Target, a probable inosine/xanthosine triphosphatase from Bacillaceae (possibly one domain of it): MKIAIGTKNPTKVNAVKAAFASHLPGEFRSINVPSHVSAQPLTDDETMTGAINRAKNALEAEEADIGVGLEGGLIKTEHGYFLCNWGALICKQMKPIVAGGARIIVPDEIGRDVFNGTELGDVMDQYVKKHNVRHHQGAIGIFTNGLVDRTEMFTQLSRLLVGQYLYQKKIKKQL

Starting design, a minibinder of 70 residues: MKKNFKSDDEAFEEARERLKAMGLAPEMAAYQEERLKETQAALKKARREGSKETGAEAVRKFFREDSPYL

This is the structural model for those sequences.
């Protein structure tokens, strides 16, 4: 089985491998592919579309059996601004599998600046400096005081994808 | 008559310092450094071909793509 991952980002690649390897043994191929959305998605729908596009493009580019895409973004709600992430798994014999990852609120000052067009990295760097915040892996690590990092976040999301895949394969065999 | 306080080389050196300050895991740090080198090489080629893109603009696009915060 060939599994294509639509990014070469090592945190995302290692998370997918860690989640999939004991359930879907096979060859993993990583390739950077376009998301065809903003590099900094600002809605769940845009972030989800980015994940799906990466999964589809990876599947096609590697002529794989499974394509996987992970995409992060931010959302605005009436309850504040949230970090969001989405994953997709594409297999020709199945409907697309999509899962939402962790959701955490971010400080309003970060959300407002990002949604007004300031680059997230600039906003985060200013925030970390202003508040003398310890460095942690990603925004998730910073805002959870290091209890959850990007590796853990993407591994859980990847487990949701492979879990849904295995479940759907199981149910199809019963029909 | 706009003044530019940063050369392309200065913008890319600041980007390297910014990446170091993030405290990235070694594999991620290596990945981002390779991406930055590729961005710098692409800018040099584009400038020889007539692009007006600045180093600061290229660095801004670099951090927007594949953000270590997302």
């Amino acid at each position: 089985m060939k599994i294509a991952i639509g990014t070469k980002n090592p945190t995302k690649v290692n998370a997918v491998k860690a989640a999939f390897a004991s359930h879907l043994p096979g060859e993993f191929r990583s390739i950077n592919v376009p998301s065809h959305v903003s590099a900094q998605p600002l809605t769940d729908d845009e972030t989800m579309t980015g994940a799906i596009n990466r999964a589809k493009n990876a599947l096609e580019a590697e002529e794989a059996d499974i394509g996987v895409g992970l995409e992060g973004g931010l959302i605005k709600t009436e309850h504040g601004y949230f970090l969001c992430n989405w994953g997709a798994l594409i297999c020709k014999q199945m409907k697309p599998i999509v899962a939402g990852g962790a959701r955490i609120i971010v400080p309003d000052e970060i959300g407002r600046d990002v949604f007004n067009g300031t680059e997230l990295g600039d906003v985060m760097d200013q925030y970390v400096k202003k508040h003398n915040v310890r460095h942690h892996q990603g925004a998730i690590g910073i805002f959870t005081n290091g209890l959850v990092d990007r590796t853990e976040m993407f591994t859980q999301l990847s487990r949701l994808l492979v879990g849904q895949y295995l479940y759907q394969k199981k149910i199809k065999k019963q029909l | 008559m706009k003044k530019n306080f940063k050369s392309d080389d200065e913008a890319f050196e600041e980007a390297r310092e910014r990446l170091k300050a993030m405290g990235l895991a070694p594999e991620m740090a290596a990945y981002q450094e390779e991406r930055l080198k590729e961005t710098q090489a692409a800018l040099k080629k584009a400038r020889r071909e007539g692009s007006k893109e600045t180093g600061a603009e290229a660095v801004r696009k670099f951090f927007r793509e594949d953000s270590p915060y997302l």

The site on the target included a stretch from Lys8 to Asn14, strand residues Gly72 and Gly73, a helix bearing Leu120, Met124 and the acidic Asp122 and Asp125, and a loop bearing His135. The binder's first helix offered Arg18 to the acidic patch, and its second laid Glu27, Met28 and Tyr31 around the target's Pro10. Beyond the third helix, a tail ending in Tyr69 and Leu70 rested against the target's Leu120 and nearby residues. All structures here were modeled, and every effect on binding is a prediction derived from them, not a measurement.

The first candidate changed the binder's terminal residue, Leu70Arg, and its predicted binding trailed that of the starting design. Leucine had nestled against the target's Gly72, Gly73 and Leu120. Arginine kept the Leu120 contact and hydrogen-bonded to the backbone of Ala39 and Gly72, while its own backbone bonded to Arg150. These bonds apparently did not repay the loss of close nonpolar contact with the glycines. The binder's Arg64 also left the target's Gln40.

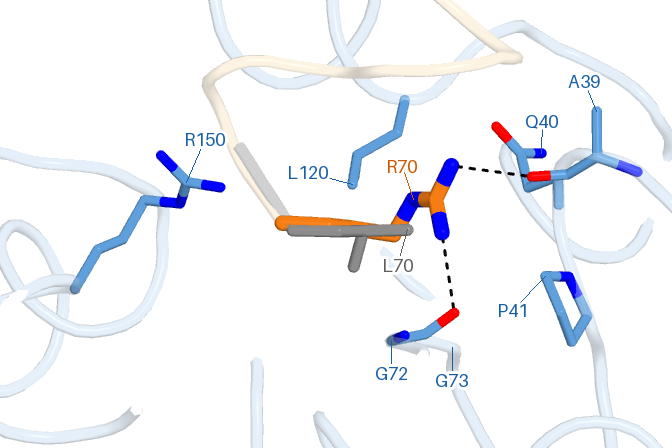
Leu70Arg near the target's Ala39, Gly72, Gly73 and Leu120, with the old side chain in gray, the new one in orange and target residues in blue. Each close-up shows one of several predicted models, with close polar atoms joined by dashes; a bond that most other predictions lack is treated as absent in the text.

Given Ala21Glu, in the first helix, the model expected essentially unaltered binding. Both residues hydrogen-bonded to the target's His135 through their backbone, and the added carboxylate found no partner. Alanine was retained.

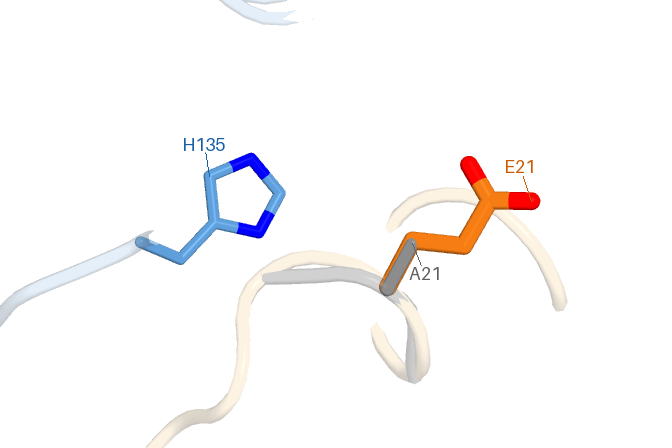
Ala21Glu beside the target's His135.

The Ser67Ala variant, altered in the tail, was predicted to lose affinity. Serine had only grazed the target's Leu120 and Arg150, alanine made no lasting contact, and the binder's Arg64 slipped off Gln40. Such faint contacts explain little, though the hydroxyl may have helped shape the tail.

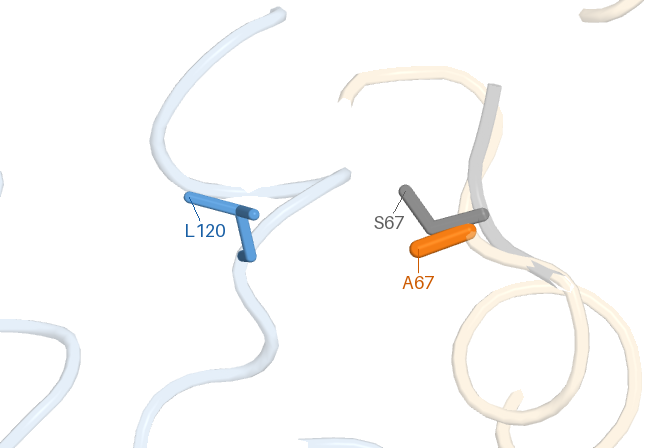
Ser67Ala near the target's Leu120.

With Met22Arg, in the first helix, predicted binding surpassed that of the starting design. Methionine had merely brushed the target's Asp125 and His135. Arginine formed a salt bridge with Asp125 and a backbone hydrogen bond to His135, and the backbone of the binder's Pro68 bonded to Arg150. A long, positive side chain seemed well matched to this acidic patch. The candidate became the best design so far.

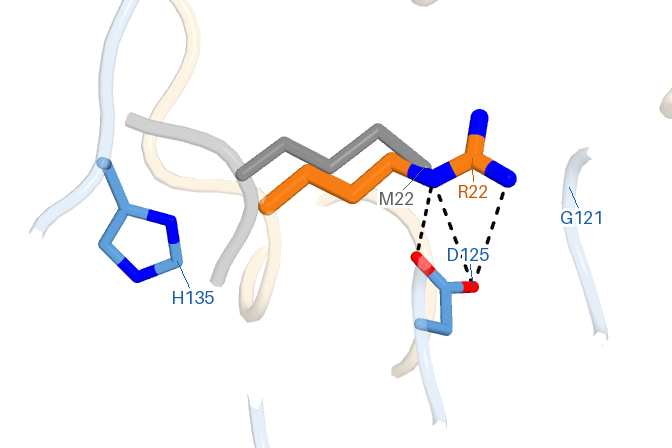
Met22Arg with the target's Gly121, Asp125 and His135.

Given Met28Ser, in the second helix, the model expected greatly diminished binding. Methionine had lain against the target's Pro10, but the variant could not be placed on the target with confidence, so its contacts were unknown. Serine may simply have been too short to engage this surface.

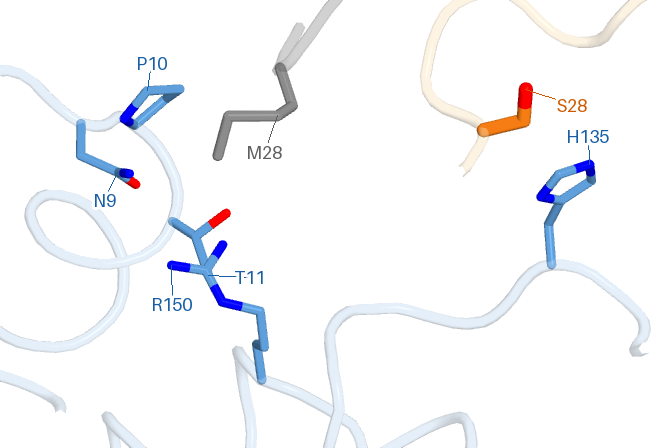
Met28Ser, laid onto the earlier design's pose, near the target's Asn9, Pro10, Thr11 and Arg150.

The Leu70Glu variant was predicted to lose much of its affinity. Glutamate still touched the target's Leu120 and bonded to Arg150 through its backbone, but it gave up Gly72 and Gly73. A carboxylate is costly to strip of water, and this one gained no salt bridge in return. New contacts from the binder's Phe63 to Glu119 and Arg64 to Gly117 did not compensate.

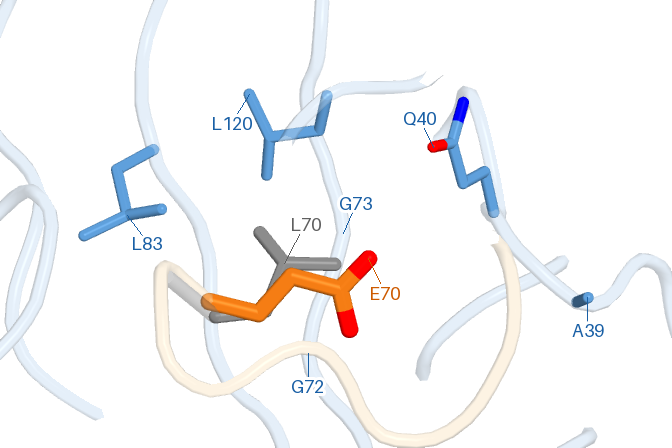
Leu70Glu among the target's Gly72, Gly73, Leu83 and Leu120.

For Gly23Ile, in the loop after the first helix, predicted binding resembled that of the best design so far. Isoleucine leaned on the target's His135, which glycine had scarcely reached, but the binder's Arg22 lost its backbone hydrogen bond to that histidine. The gain and loss may have canceled, and glycine stayed.

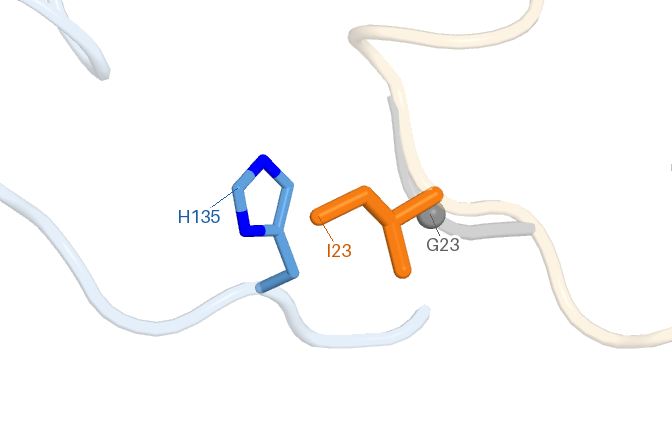
Gly23Ile beside the target's His135.

Given Phe63Leu, in the third helix, the model expected improved binding. Phenylalanine had skimmed the target's Glu119, and leucine made similarly faint contact with Glu119 and Gln40. The binder's Arg64 gained a backbone hydrogen bond to Gln40, while Arg18 lost its salt bridge to Glu119. Leucine's own contacts did not explain the gain, though the smaller side chain may have let its neighbor settle. This became the best design so far, carrying Arg22 and Leu63.

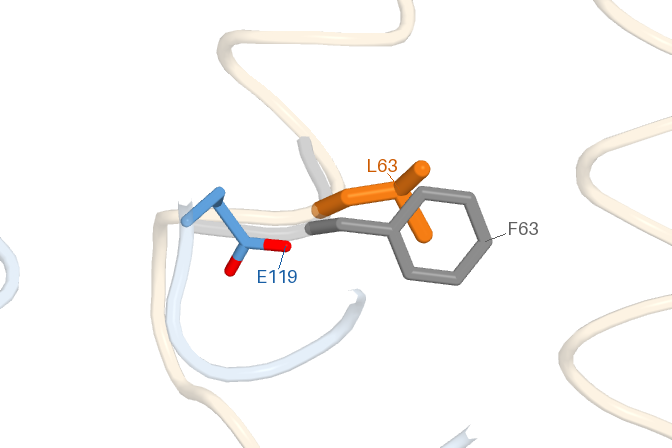
Phe63Leu near the target's Glu119.

The Leu70Phe variant was predicted to lose affinity. The ring kept leucine's contacts with the target's Gly72, Gly73 and Leu120, extended to Gln40 and Leu83, and came with a backbone hydrogen bond to Arg150. However, the binder's Arg64 lost its bond to Gln40. The larger group perhaps fitted only by shifting the adjoining chain.

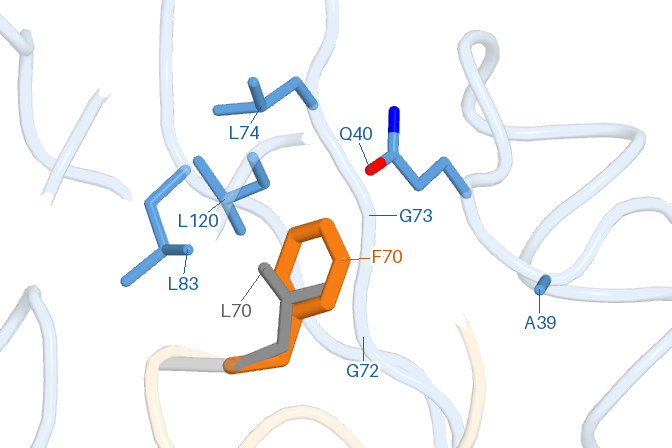
Leu70Phe among the target's Gln40, Gly72, Gly73, Leu83 and Leu120.

With Tyr69Gln, in the tail, predicted binding fell short of the best design so far. Tyrosine had covered the target's Gly121, Met124 and Ile142 and hydrogen-bonded to Asp125. Glutamine kept Met124 and the backbone pairing with Ala139, bonded further to Ala139 and touched Leu120 and Gly138, but lost Gly121, Ile142 and Asp125. Elsewhere, the binder's Arg18 and Arg22 gained salt bridges to Glu119, while Glu27 and Arg64 lost hydrogen bonds. Tyrosine's combination of ring and hydroxyl seemed hard to replace.

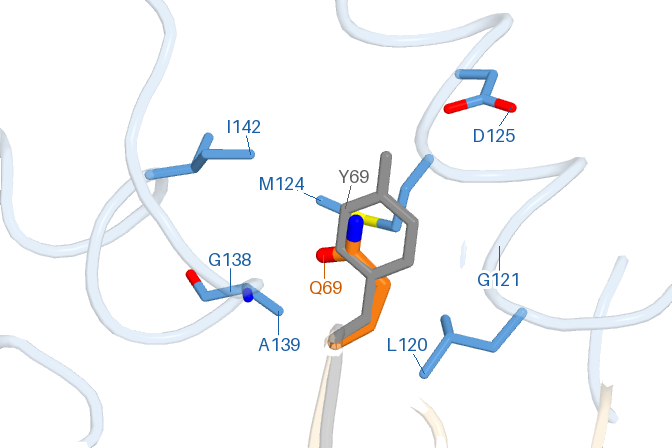
Tyr69Gln with the target's Met124, Asp125, Ala139 and Ile142.

Given Leu70Gln, the model expected diminished binding. Glutamine preserved the contacts with the target's Gly72, Gly73 and Leu120 and added hydrogen bonds to Gln40 and the Gly73 backbone. The binder's Tyr31 and Tyr69 also gained contacts, but Arg64 again lost its bond to Gln40. Even an uncharged amide with bonding partners appeared less suitable here than a hydrocarbon.

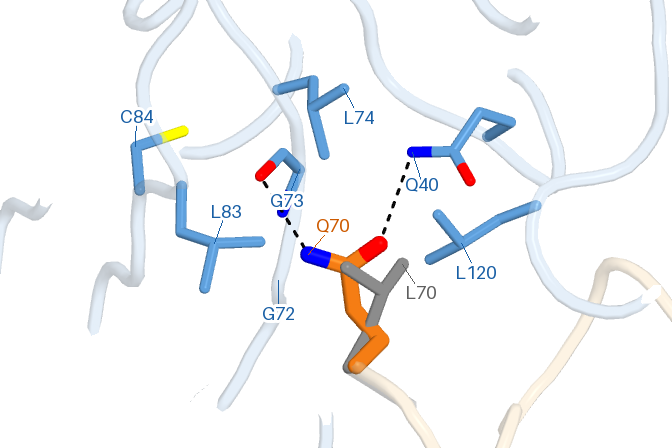
Leu70Gln among the target's Gln40, Gly72, Gly73 and Leu120.

The Met28Glu variant was predicted to gain affinity. In place of methionine's nonpolar contact with the target's Pro10, glutamate hydrogen-bonded to Asn9 and Thr11 and formed a salt bridge with Arg150. It apparently had both the reach that serine lacked and a charge suited to these polar neighbors. Glu28 joined Arg22 and Leu63 in the best design so far.

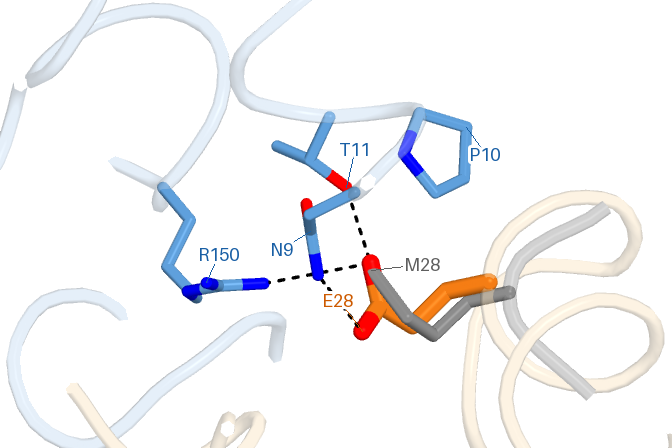
Met28Glu with the target's Asn9, Pro10, Thr11 and Arg150.

When Leu70Arg was tried on this new background, predicted binding trailed that of the best design so far. Arginine made the same hydrogen bonds as before and added a salt bridge to the target's Glu71. Yet it surrendered leucine's snug contact with Gln40, Gly72 and Gly73, and the binder's Arg64 lost its bond to Gln40. Even a charge partner did not seem to justify the exchange.

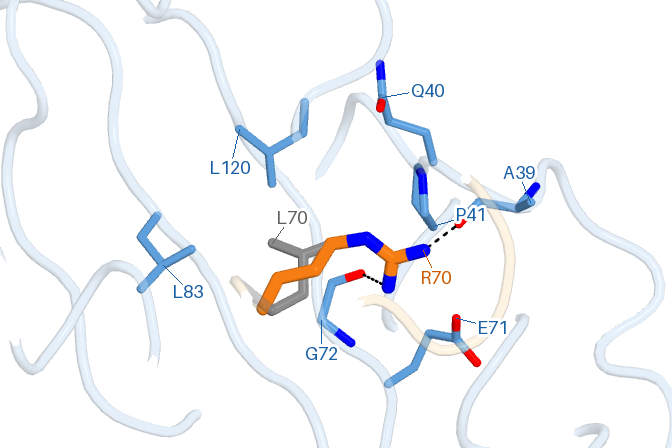
Leu70Arg near the target's Ala39, Gln40, Glu71, Gly72 and Leu120.

Given the reversion Arg22Met, the model expected sharply diminished binding. The salt bridge to the target's Asp125 and the backbone bond to His135 disappeared, leaving only glancing contact with His135 and His136. The binder's Arg64 and Leu70 both lost their hold on Gln40, although Asp66 drew closer to Asn9. This supported the inference that Arg22 helped seat the whole binder.

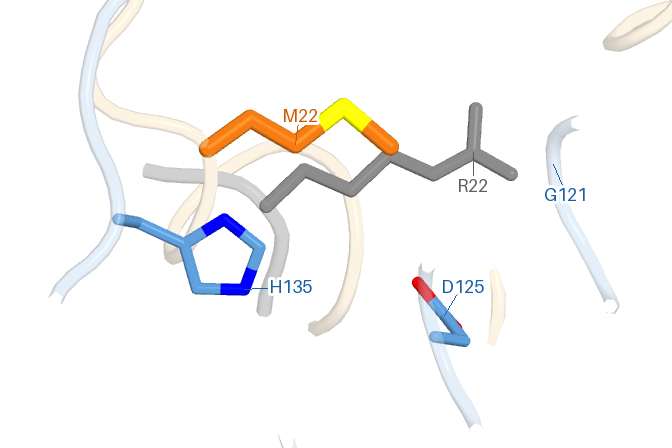
Arg22Met with the target's Gly121, Asp125 and His135.

The Arg22Leu variant was predicted to lose a great deal of affinity. Leucine made neither of arginine's bonds and only brushed the target's loop from His135 to Gln137. The binder's Arg18 and Tyr69 lost their bonds to Asp125 as well, and Arg64 exchanged its bond to Gln40 for one to Gly117. A nonpolar residue here seemed to unsettle the whole network around the aspartate.

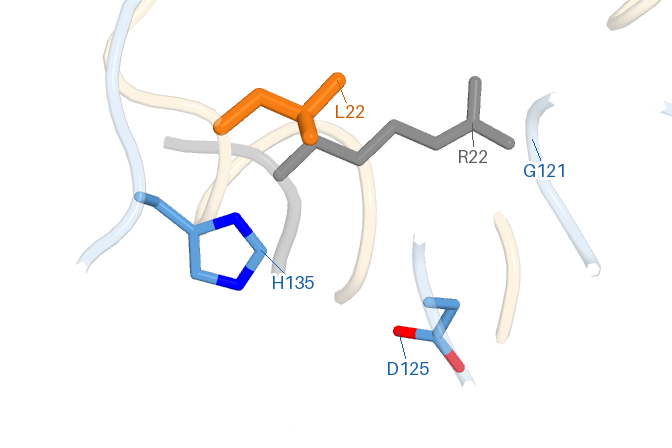
Arg22Leu with the target's Gly121, Asp125 and His135.

For Tyr69Trp, predicted binding was weaker than that of the best design so far. Tryptophan retained the contacts with the target's Met124 and Ile142 and the backbone pairing with Ala139, and it added Leu120 and Gly138. Like glutamine, though, it lost Gly121 and the hydrogen bond to Asp125. An aromatic ring alone was apparently insufficient, pointing to a role for tyrosine's hydroxyl.

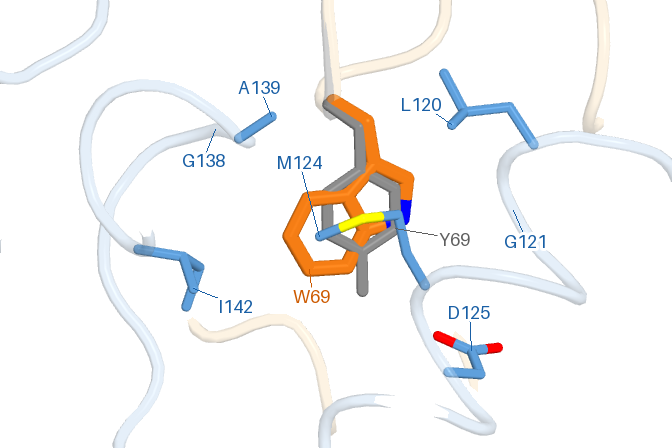
Tyr69Trp with the target's Gly121, Met124, Asp125 and Ile142.

Given Arg22His, the model expected much poorer binding. Histidine rested against the target's His135 but made neither of arginine's bonds, and the binder's Ala21 lost its own bond to His135. Arg64 and Leu70 let go of Gln40, and new contacts through Asp66 and Tyr69 did not make up the loss. Shorter than arginine and mostly uncharged at neutral pH, histidine was probably a poor partner for the target's Asp125.

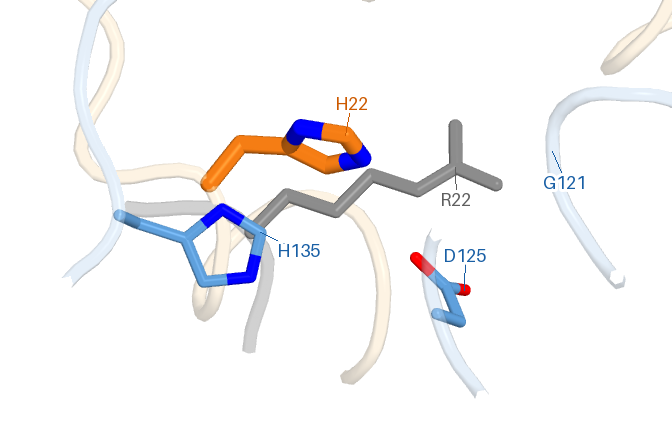
Arg22His with the target's Gly121, Asp125 and His135.

The Leu70Trp variant was predicted to suffer a large loss of affinity. Tryptophan kept all of leucine's partners and reached the target's Leu74 and Leu83, while the binder's Tyr69 gained contact with Leu120. Arg64 nevertheless lost its bond to Gln40. The loss exceeded that seen with phenylalanine, suggesting that extra bulk strained the fit however much surface it touched.

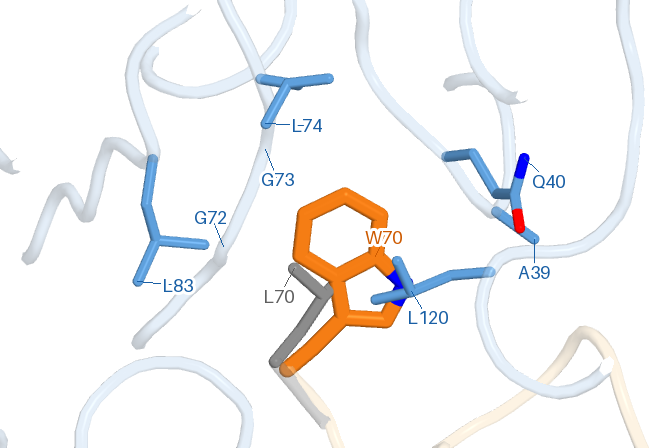
Leu70Trp among the target's Gln40, Gly72, Gly73, Leu74, Leu83 and Leu120.

The best design overall combined Met22Arg, Phe63Leu and Met28Glu. Its interface was modeled with confidence, and its predicted binding far exceeded that of the starting design.

Final design: MKKNFKSDDEAFEEARERLKARGLAPEEAAYQEERLKETQAALKKARREGSKETGAEAVRKFLREDSPYL

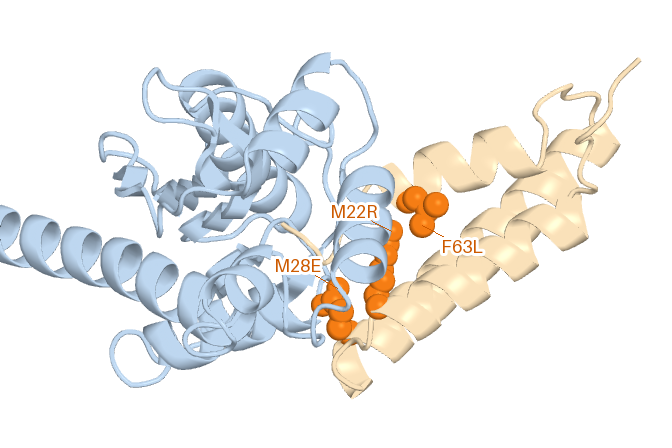
The final complex, with the target in pale blue, the binder in pale orange and the side chains that differ from the start as orange spheres.

The predictions favored a binder that met this target's charges with long, complementary side chains. Arginine at position 22 joined Arg18 at the target's acidic patch, where methionine, leucine and histidine all fared far worse. Glutamate at position 28 engaged the target's Asn9, Thr11 and Arg150, whereas a short serine was strongly disfavored. Nearby, the binder's Glu27 and Tyr31 lay against Pro10, though neither was varied.

In the tail, the predictions favored tyrosine at position 69, with its ring on the target's Met124 and Ile142 and its hydroxyl at Asp125. Position 70 was best served by leucine, compact and nonpolar against the target's Gly72, Gly73 and Leu120, with charged, polar and aromatic replacements all to be avoided. Leucine was preferred to phenylalanine at 63 and serine to alanine at 67, for less clear reasons, while the changes at 21 and 23 made little difference. Additional contacts alone were a poor guide, since several candidates gained them and still lost predicted affinity, often while giving up the backbone bond from the binder's Arg64 to the target's Gln40.